Designing an antibody Fv against a Collinsella transcriptional regulator

The target was a transcriptional regulator from Collinsella, possibly just one domain of it. The site lay mostly on helices and mixed hydrophobic side chains with charged ones. The binder was an antibody Fv, with VH and VL each numbered sequentially.

Target sequence: MAFTETLKAVMDAKNLRSVDITSDEITAPYLSRLLKGKVKEPTWQKALVIINSLDMTVDEFCDLEAKLNAKHDSTTQDKEE

Starting design: VH: EVQLQQSGPELVKPGASVKVSCKASGYTFTNDFIYWVKQNHGESLEWIAYILTSVDVSFYNQKFQGKATVTLDKSSSTAFMHLNSLTSEDSAVYYCARENPLDYFWGQGTLVTVSA VL: QAVVTQESALTTSPGETVTLTCRSSTGAITSKNEANWVQEKPDHLFSGLIGVKNTRFPGVPARFSGSLTGDKAVLTITGAQTEDEAIYFCALRTFTSMVFGGGTKLTVL

On the target, the site took in an early stretch from Ala9 to Asn15 and a later one from Asn52 to Lys71. Every structure and binding outcome here was computed, and nothing was measured. Binder residues carry the label VH or VL, and all others belong to the target.

1. The VL Ser31Thr + VL Ala35Pro mutant was predicted to bind about as well as the starting design. Neither position, both in CDR-L1, touched the target consistently before or after. The starting design was kept.

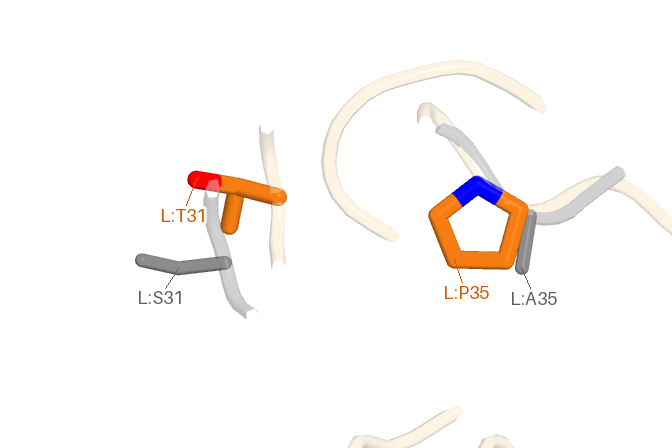
VL Ser31Thr + VL Ala35Pro, with the old binder laid onto the new pose, old side chains gray, new ones orange, and no target residues (blue in other close-ups) near enough to draw. Each close-up shows one of several predicted models, with close polar atoms joined by dashes; the text follows the consensus of the predictions, so the two can differ.

2. Binding was evaluated for VH Tyr104Glu + VL Ala35Pro, which helped in the prediction. Neither position made steady contact with the target. Elsewhere, VH Pro101 came to rest against Lys14 and VH Ser58 lost a backbone hydrogen bond to Lys67, which did not clearly explain the gain. Both mutations were carried forward in what became the best design so far.

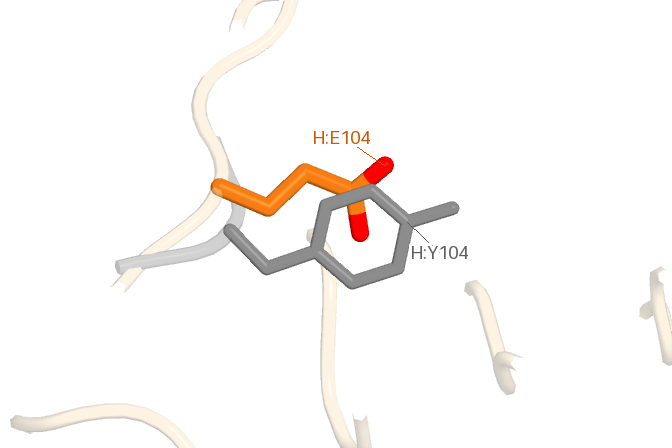
VH Tyr104Glu, with no target residue near enough to draw.

3. With VH Leu102Phe, the modelled interaction was essentially undisturbed. The new ring in CDR-H3 lay against Asn15, whereas leucine had made no lasting contact. That addition apparently brought little, and the mutant was set aside.

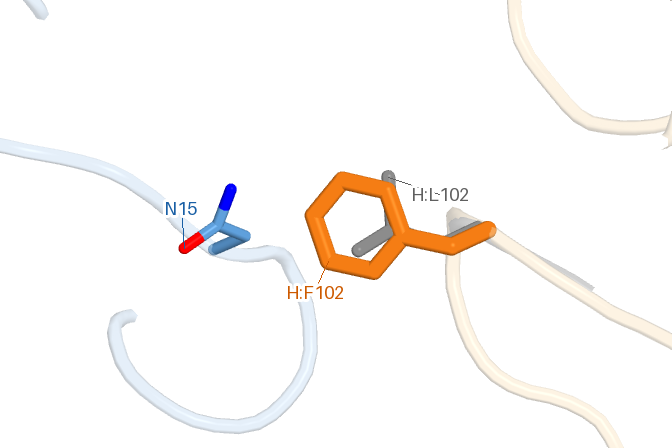
VH Leu102Phe beside target Asn15.

4. When VL Thr94Glu was tried, predicted binding dropped sharply. This CDR-L3 threonine had hydrogen-bonded to Glu60, and a longer, negative side chain would probably crowd and repel that partner. No reliable pose emerged to check this, and threonine stayed.

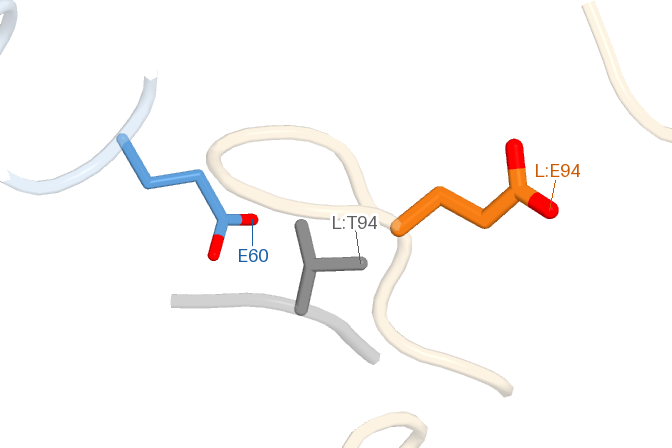
VL Thr94Glu laid onto the earlier design's pose, beside target Glu60.

5. The model suggested that VL Ser31Lys + VL Phe95Asn severely hindered recognition of the target. The serine had been hydrogen-bonding to Asp55, while the CDR-L3 phenylalanine covered Val10, Ala13, Lys14, Met56 and Leu64. Small, polar asparagine seemed ill suited to that largely hydrophobic patch, but the pose was uncertain and the two effects were inseparable. Neither mutation was kept.

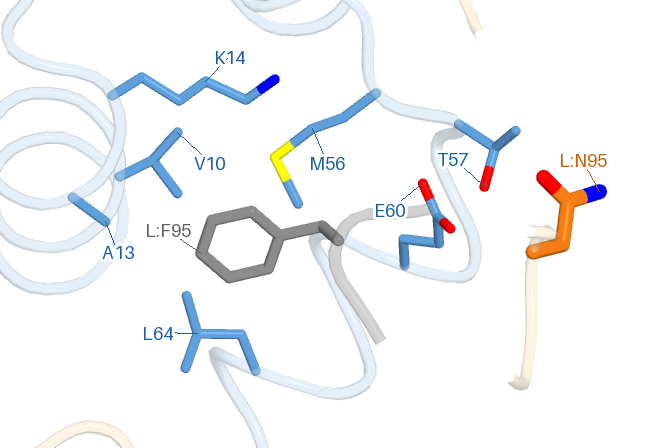
VL Phe95Asn laid onto the earlier design's pose, near target Val10, Ala13, Lys14, Met56 and Leu64.

6. In the calculations, VH Glu99Thr appeared to boost binding. Neither side chain at this CDR-H3 position steadily touched the target, and VH Leu52 actually lost contact with Ala13. The contacts offered no explanation, though removing a charge may have helped indirectly. The mutant became the best design so far.

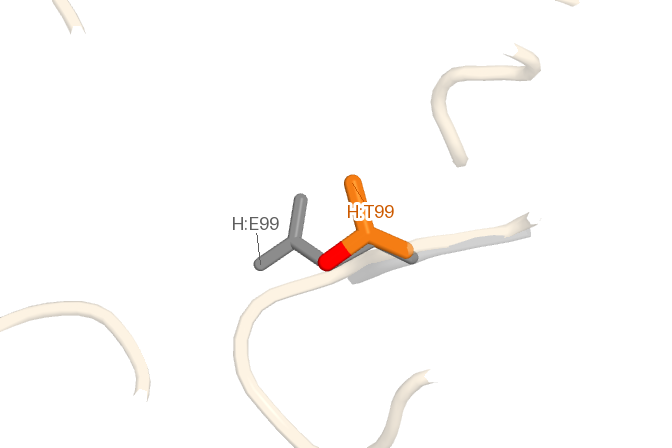
VH Glu99Thr, with no target residue near enough to draw.

7. The VH Val57Tyr + VH Phe59Gln mutant was predicted to be a much worse binder than the best design so far. In CDR-H2, the valine had leaned on Lys67, and the phenylalanine on Leu64 and Lys67. Added bulk or lost hydrophobic surface could have spoiled the fit against this helix, but the mutant could not be placed with confidence. It was discarded.

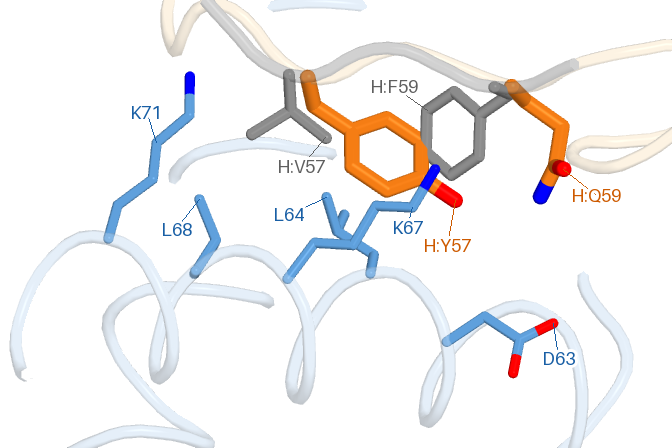
VH Val57Tyr + VH Phe59Gln near target Asp63, Leu64, Lys67 and Leu68.

8. Binding was evaluated for VH Asn31Ile + VL Phe95Val, which hurt it badly in the model. The CDR-H1 isoleucine touched Asp12 as asparagine had, but valine reached only Met56 of the patch that phenylalanine had covered. That lost coverage was the likelier cause. New contacts elsewhere, including a salt bridge from VL Glu34 to Lys14, did not compensate, and the pair was dropped.

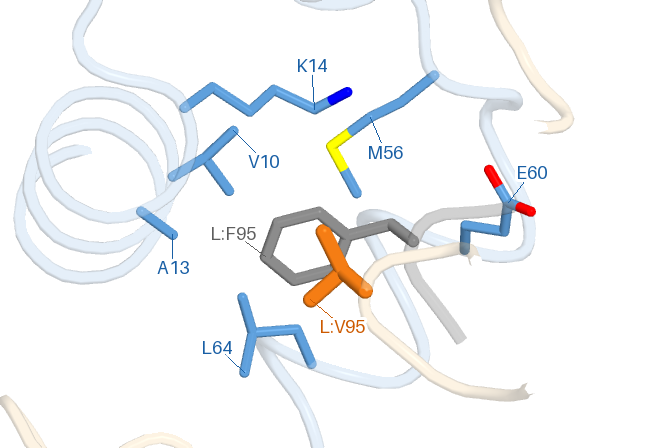
VL Phe95Val near target Val10, Ala13, Lys14, Met56 and Leu64.

9. Owing to VH Asp56Thr, the predicted interaction was greatly undermined. The CDR-H2 aspartate had formed a salt bridge with Lys71, which neutral threonine only grazed, and VL Lys32 also slipped off Met56. The loss suggested that a negative charge suited this end of the site, so aspartate stayed.

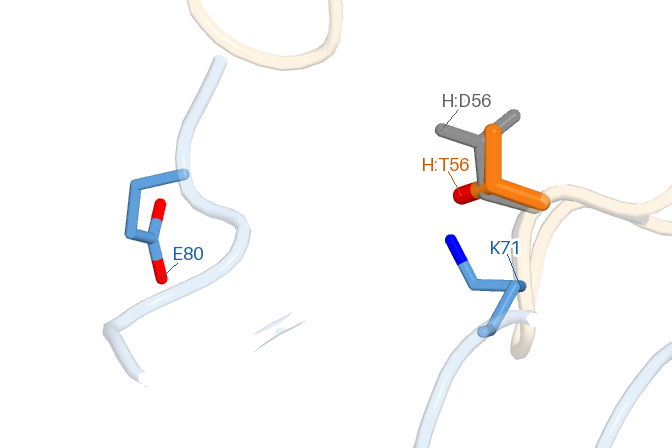
VH Asp56Thr with target Lys71 and Glu80.

10. When VH Leu102Phe + VL Met98Gln was tried, modelled binding rose. The phenylalanine again met Asn15, while VL position 98, in CDR-L3, made no steady contact as either residue. Since VH Leu102Phe alone had been neutral in an earlier background, the gain may have needed the glutamine or the combination. This became the best design so far.

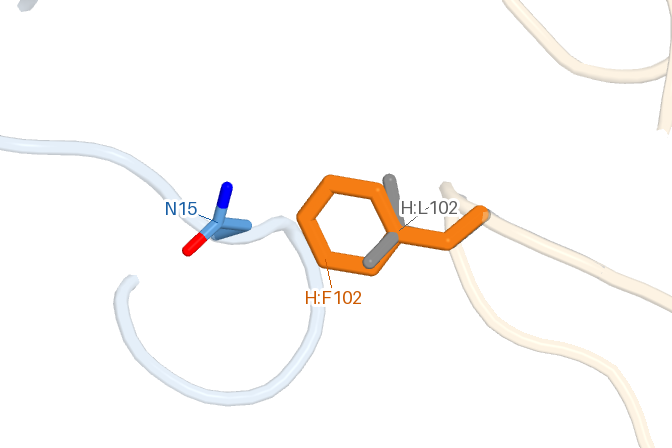
VH Leu102Phe against target Asn15.

11. The model suggested that VH Val55Thr + VH Phe102His strongly hindered recognition. Threonine kept the valine's contact with Leu68, and histidine stayed against Asn15 while adding a hydrogen bond to it. Other contacts appeared too, so lost contacts did not explain the result. Burying more polar side chains may have been costly, and neither was retained.

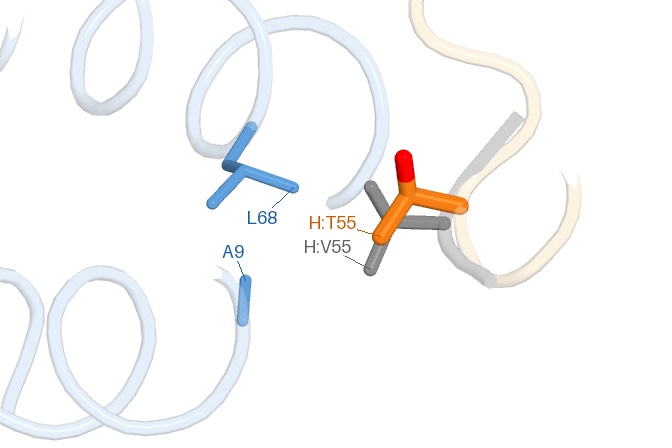
VH Val55Thr near target Ala9 and Leu68.

12. In the calculations, VH Asn31Leu + VL Ser31Arg appeared to be neutral. Leucine touched Asp12 as asparagine had, and arginine stayed against Asp55 but gave up the serine's hydrogen bond without forming a salt bridge. Both positions seemed tolerant, but the best design so far was unchanged.

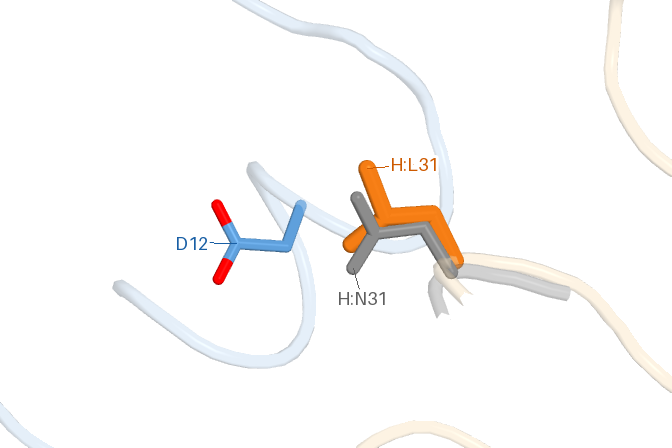
VH Asn31Leu beside target Asp12.

13. The VL Lys32His + VL Phe95Leu mutant was predicted to be a far poorer binder than the best design so far. In CDR-L1, histidine traded the lysine's hydrogen bond to Asn52 for one to Glu60, kept touching Asp55 and Met56, and reached Thr57. Leucine held Val10, Lys14 and Met56 but lost Ala13 and Leu64. Either change could have contributed, and both were dropped.

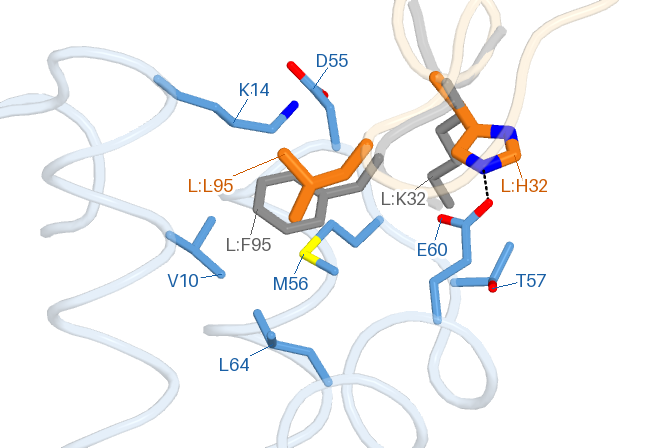
VL Lys32His + VL Phe95Leu near target Val10, Lys14, Asp55, Met56, Glu60 and Leu64.

14. Binding was evaluated for VH Ser58Tyr + VL Phe95Asn, which did great harm in the prediction. The serine's hydrogen bond to Lys67 had used the backbone and so need not have depended on its side chain. Suspicion fell again on asparagine replacing the ring, though no trustworthy pose was available. The mutant was discarded.

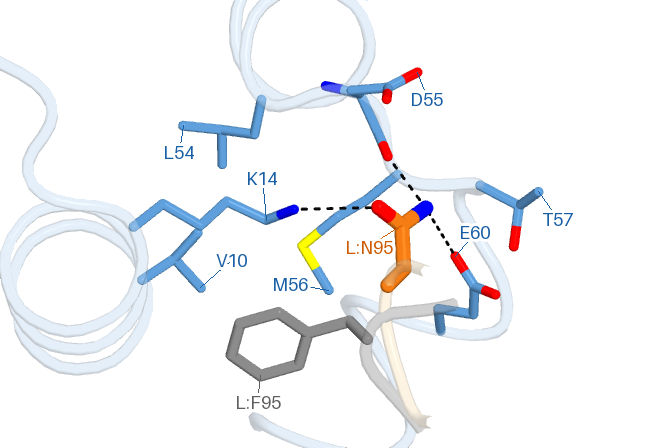
VL Phe95Asn near target Val10, Lys14, Met56 and Glu60.

15. With VL Thr94Arg + VL Phe95Trp, the computed interaction was undermined. Arginine replaced the hydrogen bond to Glu60 with a salt bridge, and tryptophan covered the whole phenylalanine patch plus Glu60. However, VL Ser31 lost Asp55 and VH Phe59 lost Asp63, so the extra bulk may have shifted neighbouring loops. The pair was not kept.

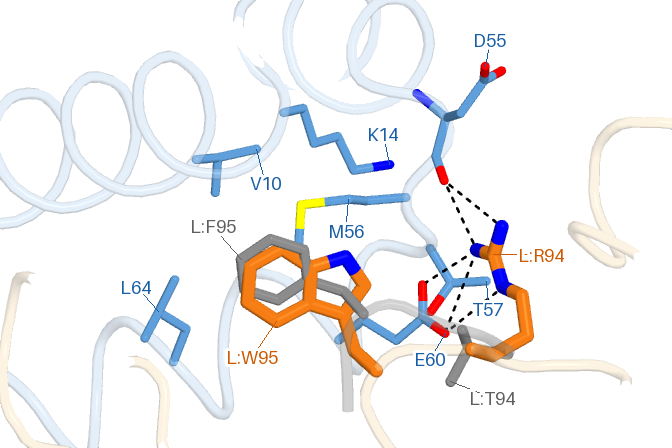
VL Thr94Arg + VL Phe95Trp near target Val10, Lys14, Met56, Glu60 and Leu64.

16. When VL Phe95Leu was tried alone, predicted binding fell steeply. Leucine held on to only Met56, and VL Ser31 no longer rested against Asp55. This isolated the position and suggested that hydrophobicity was not enough without the breadth of a ring. Phenylalanine stayed.

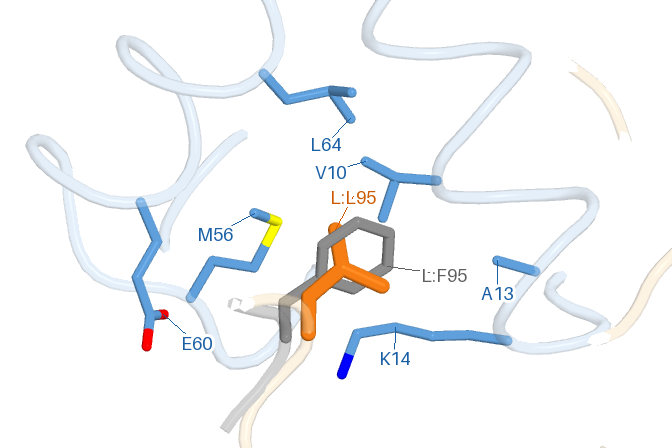
VL Phe95Leu near target Val10, Ala13, Lys14, Met56 and Leu64.

17. The model suggested that VH Leu52Ala + VL Thr94Tyr seriously hindered recognition. The CDR-H2 leucine had only brushed Ala13 and Leu64, while the threonine had hydrogen-bonded to Glu60. Tyrosine may have been too bulky there, but without a dependable pose the blame could not be assigned. Neither mutation was kept.

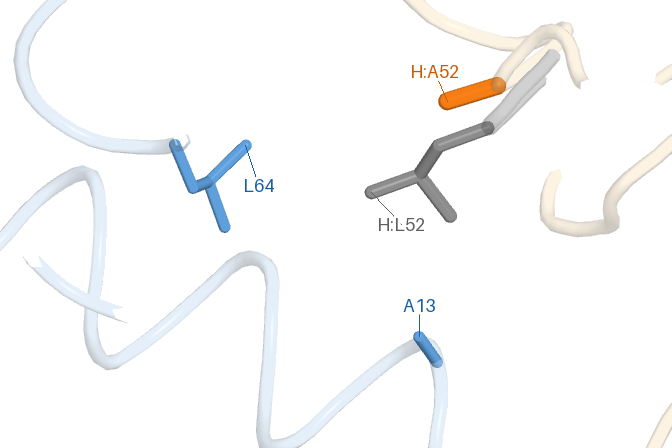
VH Leu52Ala laid onto the earlier design's pose, near target Ala13 and Leu64.

The best design overall was mutant 10, carrying VH Glu99Thr + VH Leu102Phe + VH Tyr104Glu + VL Ala35Pro + VL Met98Gln. It had a confidently modelled interface and was predicted to bind far better than the starting design.

Final design: VH: EVQLQQSGPELVKPGASVKVSCKASGYTFTNDFIYWVKQNHGESLEWIAYILTSVDVSFYNQKFQGKATVTLDKSSSTAFMHLNSLTSEDSAVYYCARTNPFDEFWGQGTLVTVSA VL: QAVVTQESALTTSPGETVTLTCRSSTGAITSKNEPNWVQEKPDHLFSGLIGVKNTRFPGVPARFSGSLTGDKAVLTITGAQTEDEAIYFCALRTFTSQVFGGGTKLTVL

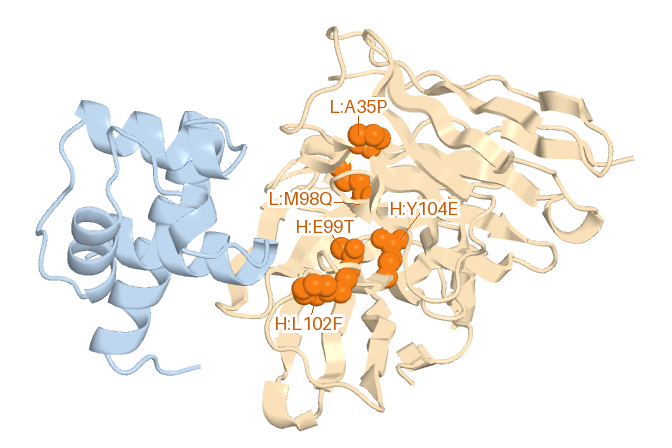
The final complex, with the target pale blue, the binder pale orange and side chains that differ from the start as orange spheres.

The predictions favored phenylalanine at VL 95, spanning Val10, Ala13, Lys14, Met56 and Leu64, and a small hydrogen-bonding threonine at VL 94, facing Glu60. They also favored aspartate at VH 56 near Lys71, although the final model showed only a backbone hydrogen bond there. Paired mutations gave weaker support for hydrophobic VH Val55, VH Val57 and VH Phe59 along the helix bearing Leu64, Lys67 and Leu68. Position 31 in each chain seemed more forgiving.

The predicted gains came from mutations in CDR-H3 and the VL loops that mostly made no direct contact, while extra hydrogen bonds or salt bridges were no guarantee of improvement. The predictions argued against shrinking VL Phe95, enlarging VL Thr94 or making it acidic, removing the charge of VH Asp56, and making the hydrophobic contacts more polar.